# Tuning a nanobody against a RelE/ParE family toxin

Our target was a type II toxin-antitoxin system RelE/ParE family toxin from Hyphomicrobiales.

Target sequence: MIRFAPEAVDDLARVRDFLDVNSPDAAKRAIATLFAALQRLEDFPNLGRPTDDVSIRQIVVPFGSACYVLRYVLGDNGDLLVLRVWHGREART

Starting nanobody, numbered sequentially rather than by an antibody scheme: QVQLVESGGGLVQAGGSLRLSCAASGFTIIGVLMYWYRQAPGKEREWVAAILNPDILTEYADSVKGRFTISRDNAKNTVYLQMNSLKPEDTAVYYCYVRGSEDYWGQGTQVTVSA

Modelled complex:
């Protein structure tokens, strides 16, 4: 199953709240874009690049001129635990 | 043991409403991405809706946007699908779903929408 750490749920709320101030449509599109990335991870759990911690992976999710970073661990039973969702400073690795 | 039990299906006239329930056991639904799927006669199972958190992440197939609302009750460990403005093409068996080591599906609940 895809599970979210409490911090990652809070991160999603911050993504939505930040965009919703000026553009509720942009907030909806950002959440939908992150949802689509989660569906890709469900189909391809190893899609993300390893981080300095070899058990932790991340993917970069483009959105407009910016990006989001999904940081996750893959469990032995096929479960995904999303640890963080944050705003990338730029679209570079 | 993960278990999903759907209920609330039935026969309804076009334009009517139904609320489906999915009672989960063996895990907490809090922080878990939960799904509704449906399968019409002669068709493949299709995604309908997903929920992580009611005010943060709810997503819908285009065919049901504006008519269906997914929600949850954490105290009852239950996910709901409120279906409004039902159409004959909504006729299907509706399944609750969560992915695991061997994808966990409920047994389904029949929804039949008469013209």
């Amino acid at each position: 199953m895809i599970r979210f750490a409490p911090e990652a749920v809070d991160d999603l709320a911050r993504v939505r709240d930040f965009l919703d101030v000026n553009s509720p449509d942009a907030a909806k599109r950002a959440i939908a874009t992150l949802f689509a990335a989660l569906q890709r991870l469900e189909d391809f759990p190893n899609l993300g690049r390893p981080t300095d911690d070899v058990s932790i992976r991340q993917i970069v999710v483009p959105f407009g001129s910016a990006c989001y970073v999904l940081r996750y661990v893959l469990g032995d039973n096929g479960d995904l635990l999303v640890l963080r969702v944050w705003h990338g400073r730029e679209a570079r690795t | 043991q993960v278990q999903l039990v759907e209920s609330g299906g039935g026969l309804v006239q076009a334009g009517g409403s139904l609320r489906l329930s999915c009672a989960a056991s063996g895990f907490t639904i809090i922080g878990v991405l939960m799904y509704w799927y449906r399968q019409a006669p002669g068709k493949e199972r299709e995604w309908v809706a997903a929920i992580l958190n009611p005010d943060i992440l709810t997503e819908y197939a285009d065919s049901v946007k504006g008519r269906f609302t997914i929600s949850r009750d954490n105290a009852k460990n239950t996910v709901y699908l409120q279906m409004n403005s039902l159409k004959p093409e909504d006729t299907a068996v509706y399944y609750c779903y969560v992915r695991g080591s061997e994808d966990y599906w409920g047994q389904g609940t029949q929804v039949t929408v008469s013209a």

Nobody measured binding here; every structure and outcome came from a computational prediction.

## L33F and E59L

We began with L33F in CDR1 and E59L in CDR2. The binder's Leu33 had made a backbone hydrogen bond with target Ile2 and packed against Ile2 and Phe35, while its Glu59 lay against target Ala32 and Phe35.

The predicted effect was strongly negative. No reliable complex emerged, so we could blame neither change individually, and the starting design stayed.

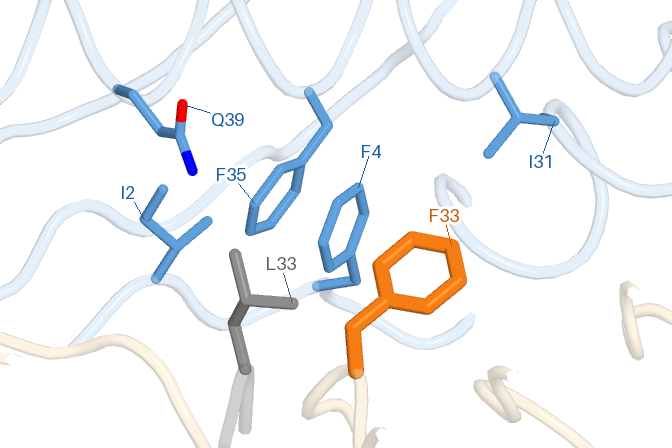
L33F near target Ile2, Phe4 and Phe35, with the old side chain gray, the new one orange and target residues blue. Only one of the repeated predictions is pictured each time, with dashes for its possible hydrogen bonds; the text follows the consensus of the predictions, so the two can differ.

## I56Y, E59F and Y97R

This mutant combined I56Y and E59F in CDR2 with Y97R in CDR3. The binder's Ile56 had touched target Leu12 and Ala13, and its Glu59 target Ala32 and Phe35; its Tyr97 had no lasting contact.

Predicted affinity was far lower, and the placement was uncertain. Aromatic rings may have been too bulky against the target's helices.

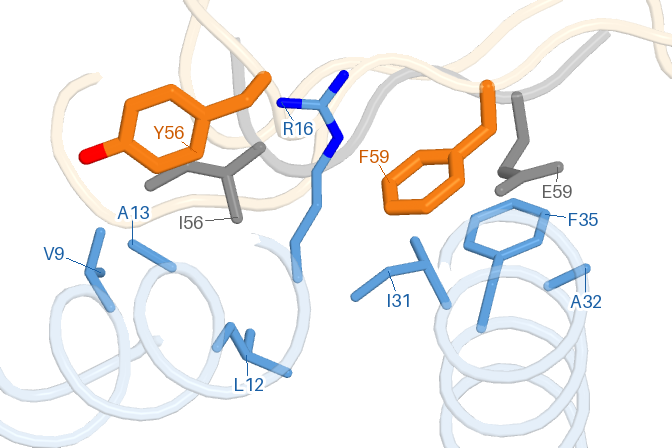
I56Y and E59F beside target Leu12, Ala13, Ala32 and Phe35.

## G31E, L33A and S101Y

Next came G31E and L33A in CDR1, with S101Y in CDR3. The binder's Gly31 and Leu33 had paired backbones with target Phe4 and Ile2, and its Ser101 had touched target Asn77.

The predicted effect was sharply negative, with no dependable pose. Alanine may have left a hydrophobic gap, though its contribution was not isolated.

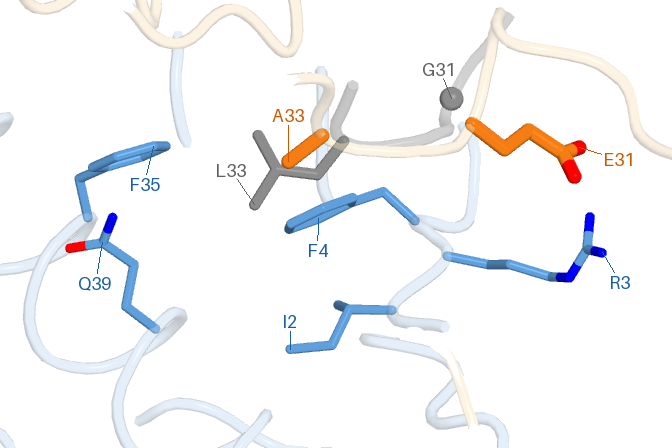
G31E and L33A near target Ile2, Phe4 and Phe35.

## E59R

E59R reversed the charge of the CDR2 glutamate that rested on target Ala32 and Phe35.

This alone made predicted affinity much lower, leaving no trustworthy contacts to explain why. Leucine and phenylalanine had also appeared here in losing mutants, so glutamate's shape or charge may have mattered.

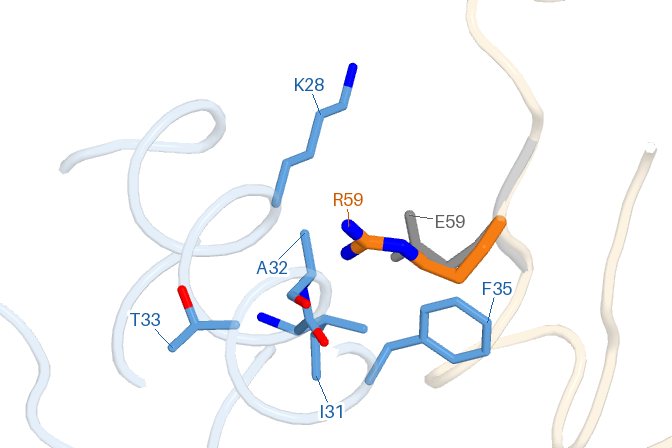
E59R, laid onto the earlier design's pose, near target Lys28, Ala32 and Phe35.

## G31H and I56R

G31H replaced the CDR1 glycine bonded to target Phe4, and I56R the CDR2 isoleucine against target Leu12 and Ala13.

We saw a large negative predicted effect and no convincing complex. A long, charged arginine plausibly suited that nonpolar patch poorly, although histidine could also have contributed.

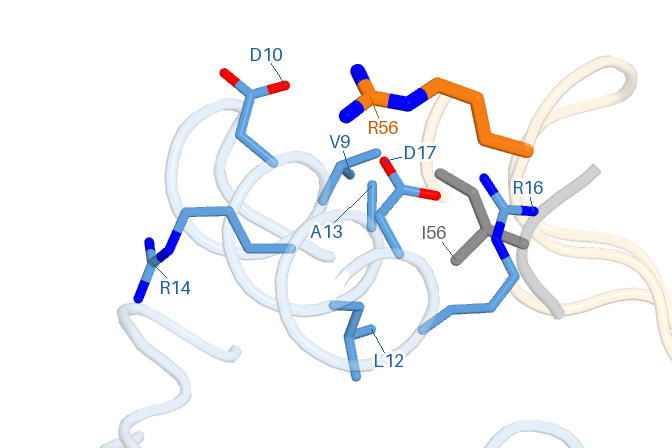
I56R beside target Leu12, Ala13 and Arg16.

## G31W and L33H

G31W and L33H put rings at the CDR1 positions that paired with the target's strand at Phe4 and Ile2.

Predicted affinity came out far lower, and the binder found no clear position. Added bulk or lost hydrophobic packing might have disturbed the pairing.

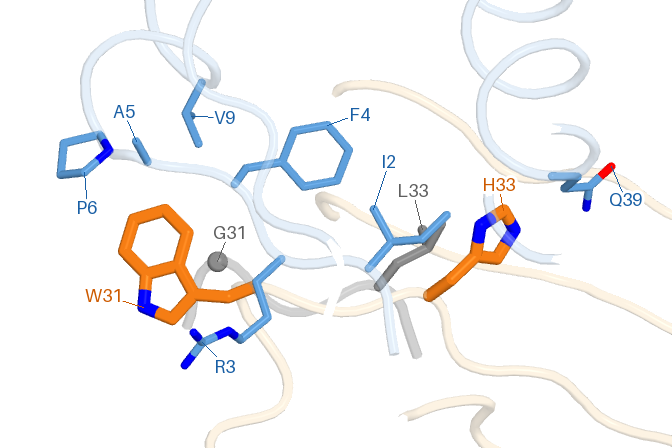
G31W and L33H along target Ile2, Arg3 and Phe4.

## G31K, L33F and A50E

Here G31K and L33F changed those same strand-pairing positions, while A50E replaced a CDR2 alanine touching target Phe35.

The predicted effect was heavily negative, with the pose unresolved. Burying a charge against a phenyl ring would probably be costly, but we could not separate the changes.

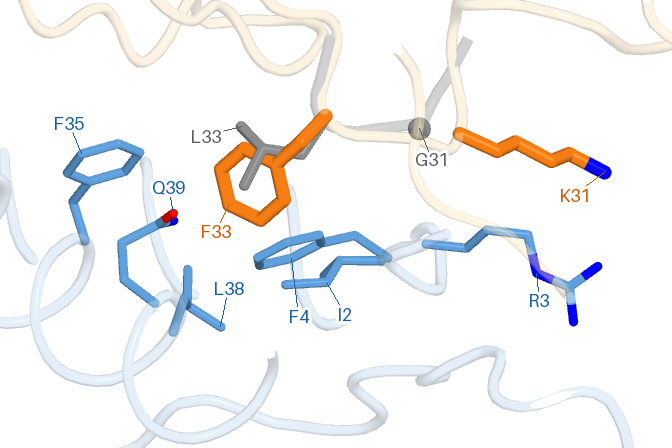
L33F and G31K, laid onto the earlier design's pose, near target Ile2, Phe4 and Phe35.

## L57F, R99K and E102G

L57F in CDR2 came with R99K and E102G in CDR3. The binder's Leu57 had contacted target Ile31 and Phe35. Its Arg99 had paired backbones with target Met1 and leaned on target Glu42, while its Glu102 had no regular partner.

Predicted affinity was much lower. Without a credible complex the cause remained open, even though L57F and R99K looked chemically conservative.

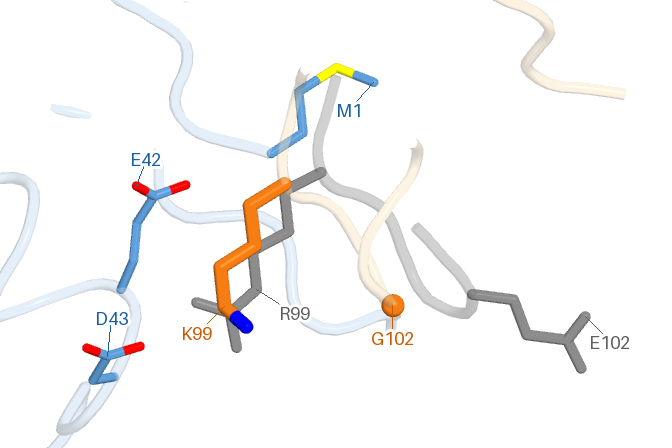
R99K and E102G near target Met1, Glu42 and Asp43.

## Y35R

Y35R replaced the binder's Tyr35 in CDR1, which had packed against target Phe35 and Gln39 and hydrogen-bonded to target Gln39 and Glu42.

The predicted effect was negative, so the starting nanobody remained the best design so far. Arginine formed a salt bridge with target Glu42, but the ring's packing disappeared, and binder Leu33 lost its hold on target Ile2. The charge pair apparently could not repay those losses.

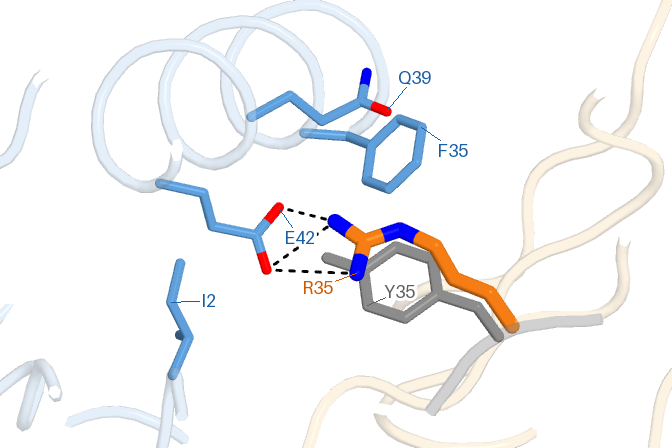
Y35R among target Ile2, Phe35, Gln39 and Glu42.

## F27N, G31N and D103N

This mutant carried F27N and G31N in CDR1 and D103N in CDR3. The binder's Phe27 had rested on target Met1, its Gly31 had bonded to target Phe4, and its Asp103 had no stable contact.

Predicted affinity was higher, and all three changes were carried forward. The binder's Asn31 kept the backbone bond and added packing against target Phe4 and Val9. Its Asn27 only grazed target Arg3, but the backbones of binder Thr28 and Ile30 gained hydrogen bonds to that arginine. Binder Asn103 found no steady partner. A closer CDR1 fit seemed the likely reason, with no single change earning the credit.

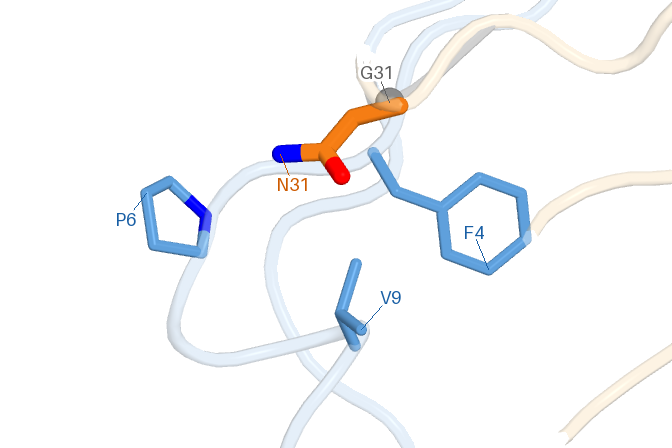
G31N beside target Phe4, Pro6 and Val9.

## N53K

N53K changed a CDR2 asparagine that only brushed target Val9.

The predicted effect was positive, making this the best design so far. Lysine also hardly reached that valine, so the contacts did not explain the gain.

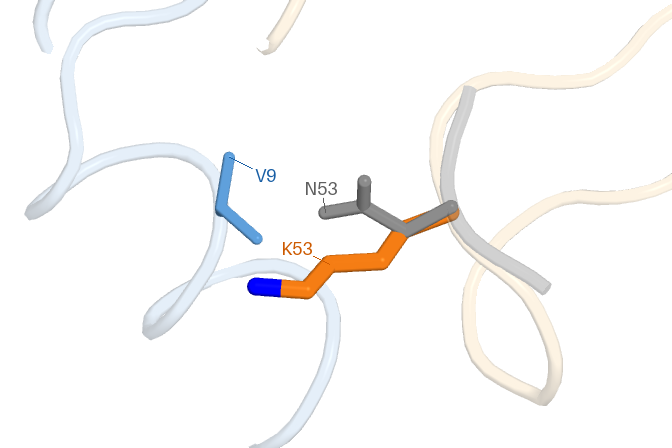
N53K near target Val9.

## L33I

L33I swapped the CDR1 leucine for its isomer. By now, binder Leu33 packed against target Ile2, Phe35 and Leu38, besides bonding to the Ile2 backbone.

Predicted affinity was far lower, and leucine stayed. Isoleucine touched target Phe4 and Phe35 but lost the backbone pairing. Binder Thr28 and Ile30 also released target Arg3, although binder Leu57 gained contact with target Phe35. Branching closer to the backbone probably spoiled the fit along the strand.

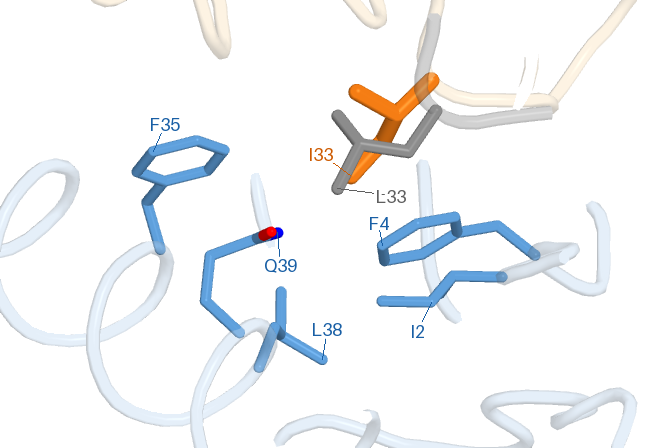
L33I among target Ile2, Phe4, Phe35 and Leu38.

## I56V

I56V trimmed one carbon from the CDR2 side chain lying on target Leu12 and Ala13.

Predicted affinity was essentially unchanged, and isoleucine was retained. Valine reached the same residues, suggesting that the extra carbon contributed little.

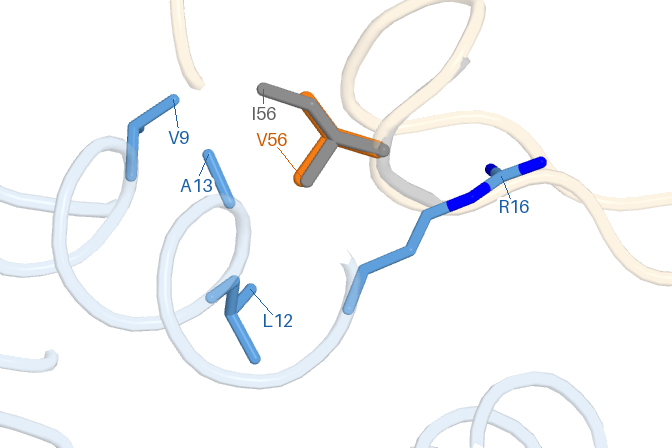
I56V against target Leu12 and Ala13.

## L33V

L33V shortened the CDR1 leucine nestled among target Ile2, Phe35 and Leu38.

The predicted effect was strongly negative, and no reliable pose remained. Valine branches early, like isoleucine, and lacks leucine's reach. Together with the earlier mutants, this suggested that the site needed leucine's particular shape as well as its hydrophobicity.

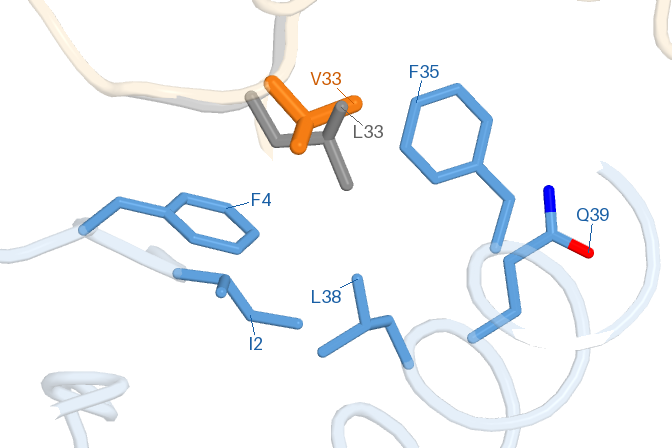
L33V near target Ile2, Phe35 and Leu38.

## N27F

N27F restored the original CDR1 phenylalanine where asparagine had been skimming target Arg3.

The predicted effect was neutral, so asparagine stayed. The ring regained target Met1, and binder Arg99 formed a salt bridge with target Glu42, while binder Thr28 and Ile30 lost their bonds to target Arg3. These differences may have cancelled, hinting that F27N had not driven the earlier gain.

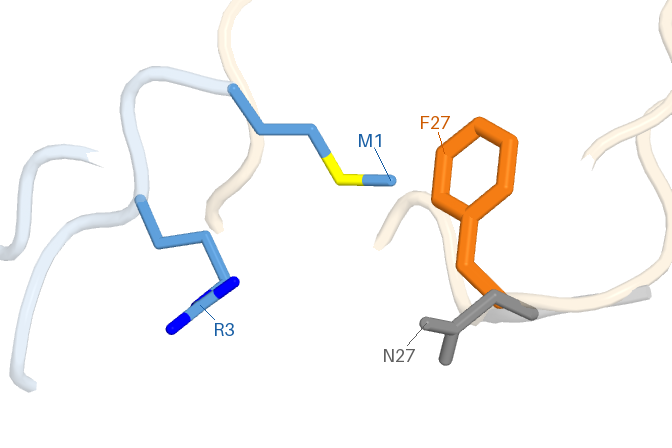
N27F beside target Met1 and Arg3.

## N31R and A50S

N31R replaced the CDR1 asparagine that hydrogen-bonded to the backbone of target Phe4 and packed against Phe4 and Val9. A50S added a hydroxyl to the CDR2 alanine against target Phe35.

Predicted affinity ended up much lower, and neither change was kept. Arginine preserved asparagine's contacts and added target Pro6, and new contacts appeared elsewhere with target Leu12, Arg16 and Glu42. However, serine lost target Phe35, binder Tyr35 stopped packing against target Phe35 and Gln39, and binder Ile30 released target Arg3. Disruption around target Phe35 was a plausible cause, though arginine could not be cleared.

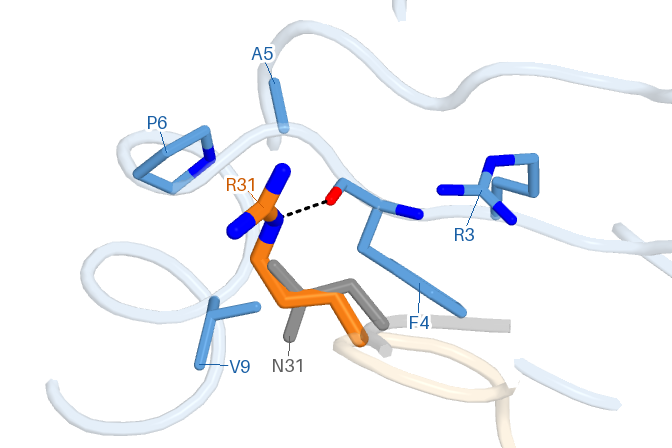
N31R near target Phe4, Pro6 and Val9.

## N27D and K53I

N27D in CDR1 and K53I in CDR2 changed residues that had made only glancing contact with target Arg3 and Val9, respectively.

Predicted affinity was higher, and both changes stayed. The binder's Asp27 formed a salt bridge with target Arg3, and its Ile53 packed against target Val9. Binder Leu57 gained target Leu12 and Phe35, while binder Tyr35 let go of target Gln39. Complementary charge and better hydrophobic packing may each have helped.

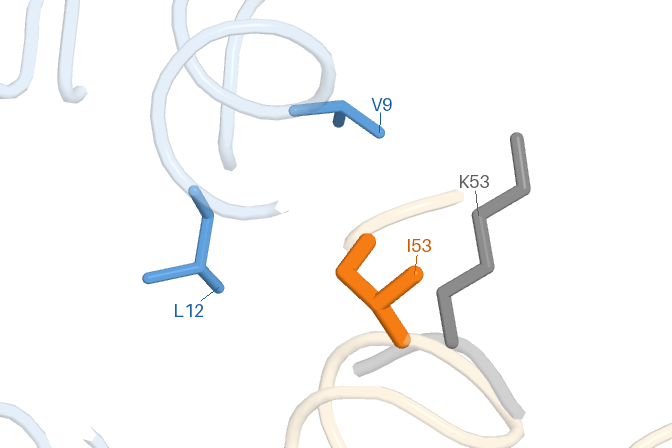
K53I beside target Val9 and Leu12.

## The design with F27D, G31N, N53I and D103N

That mutant was the best overall, with a confidently modelled interface and far higher predicted affinity than the start.

Final sequence: QVQLVESGGGLVQAGGSLRLSCAASGDTIINVLMYWYRQAPGKEREWVAAILIPDILTEYADSVKGRFTISRDNAKNTVYLQMNSLKPEDTAVYYCYVRGSENYWGQGTQVTVSA

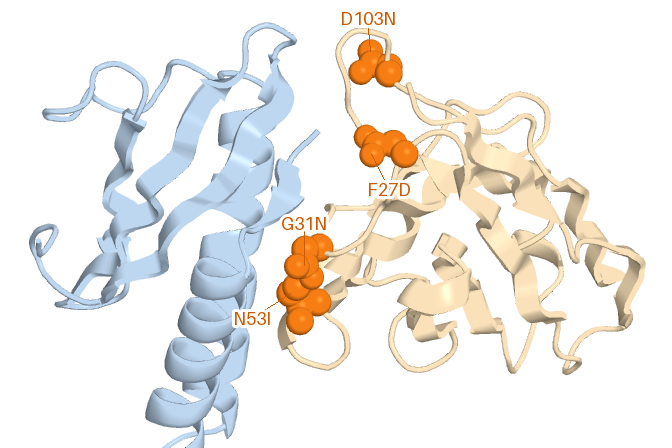
The final complex, with the target pale blue, the binder pale orange and the side chains changed by F27D, G31N, N53I and D103N as orange spheres.

So what did this target want? Along its opening strand, the predictions favored backbone pairing of binder Asn31, Leu33 and Arg99 with target Phe4, Ile2 and Met1. They favored leucine specifically at binder position 33, and the best combination had a compact amide at 31 and an acid at 27 facing target Arg3.

Against the helices, they favored mostly nonpolar packing. The binder's Tyr35, framework Trp47, small Ala50, Leu57 and Glu59 surrounded target Phe35, with the tyrosine also hydrogen-bonding to target Glu42. Binder Ile53 covered target Val9, and either isoleucine or valine at binder position 56 suited target Leu12 and Ala13.

The clearest things to avoid, by these predictions, were isoleucine or valine at binder position 33 and arginine at 35 or 59. Large or charged residues at 31 and 56, and polar ones at 50, also looked risky, although we saw them only alongside other changes.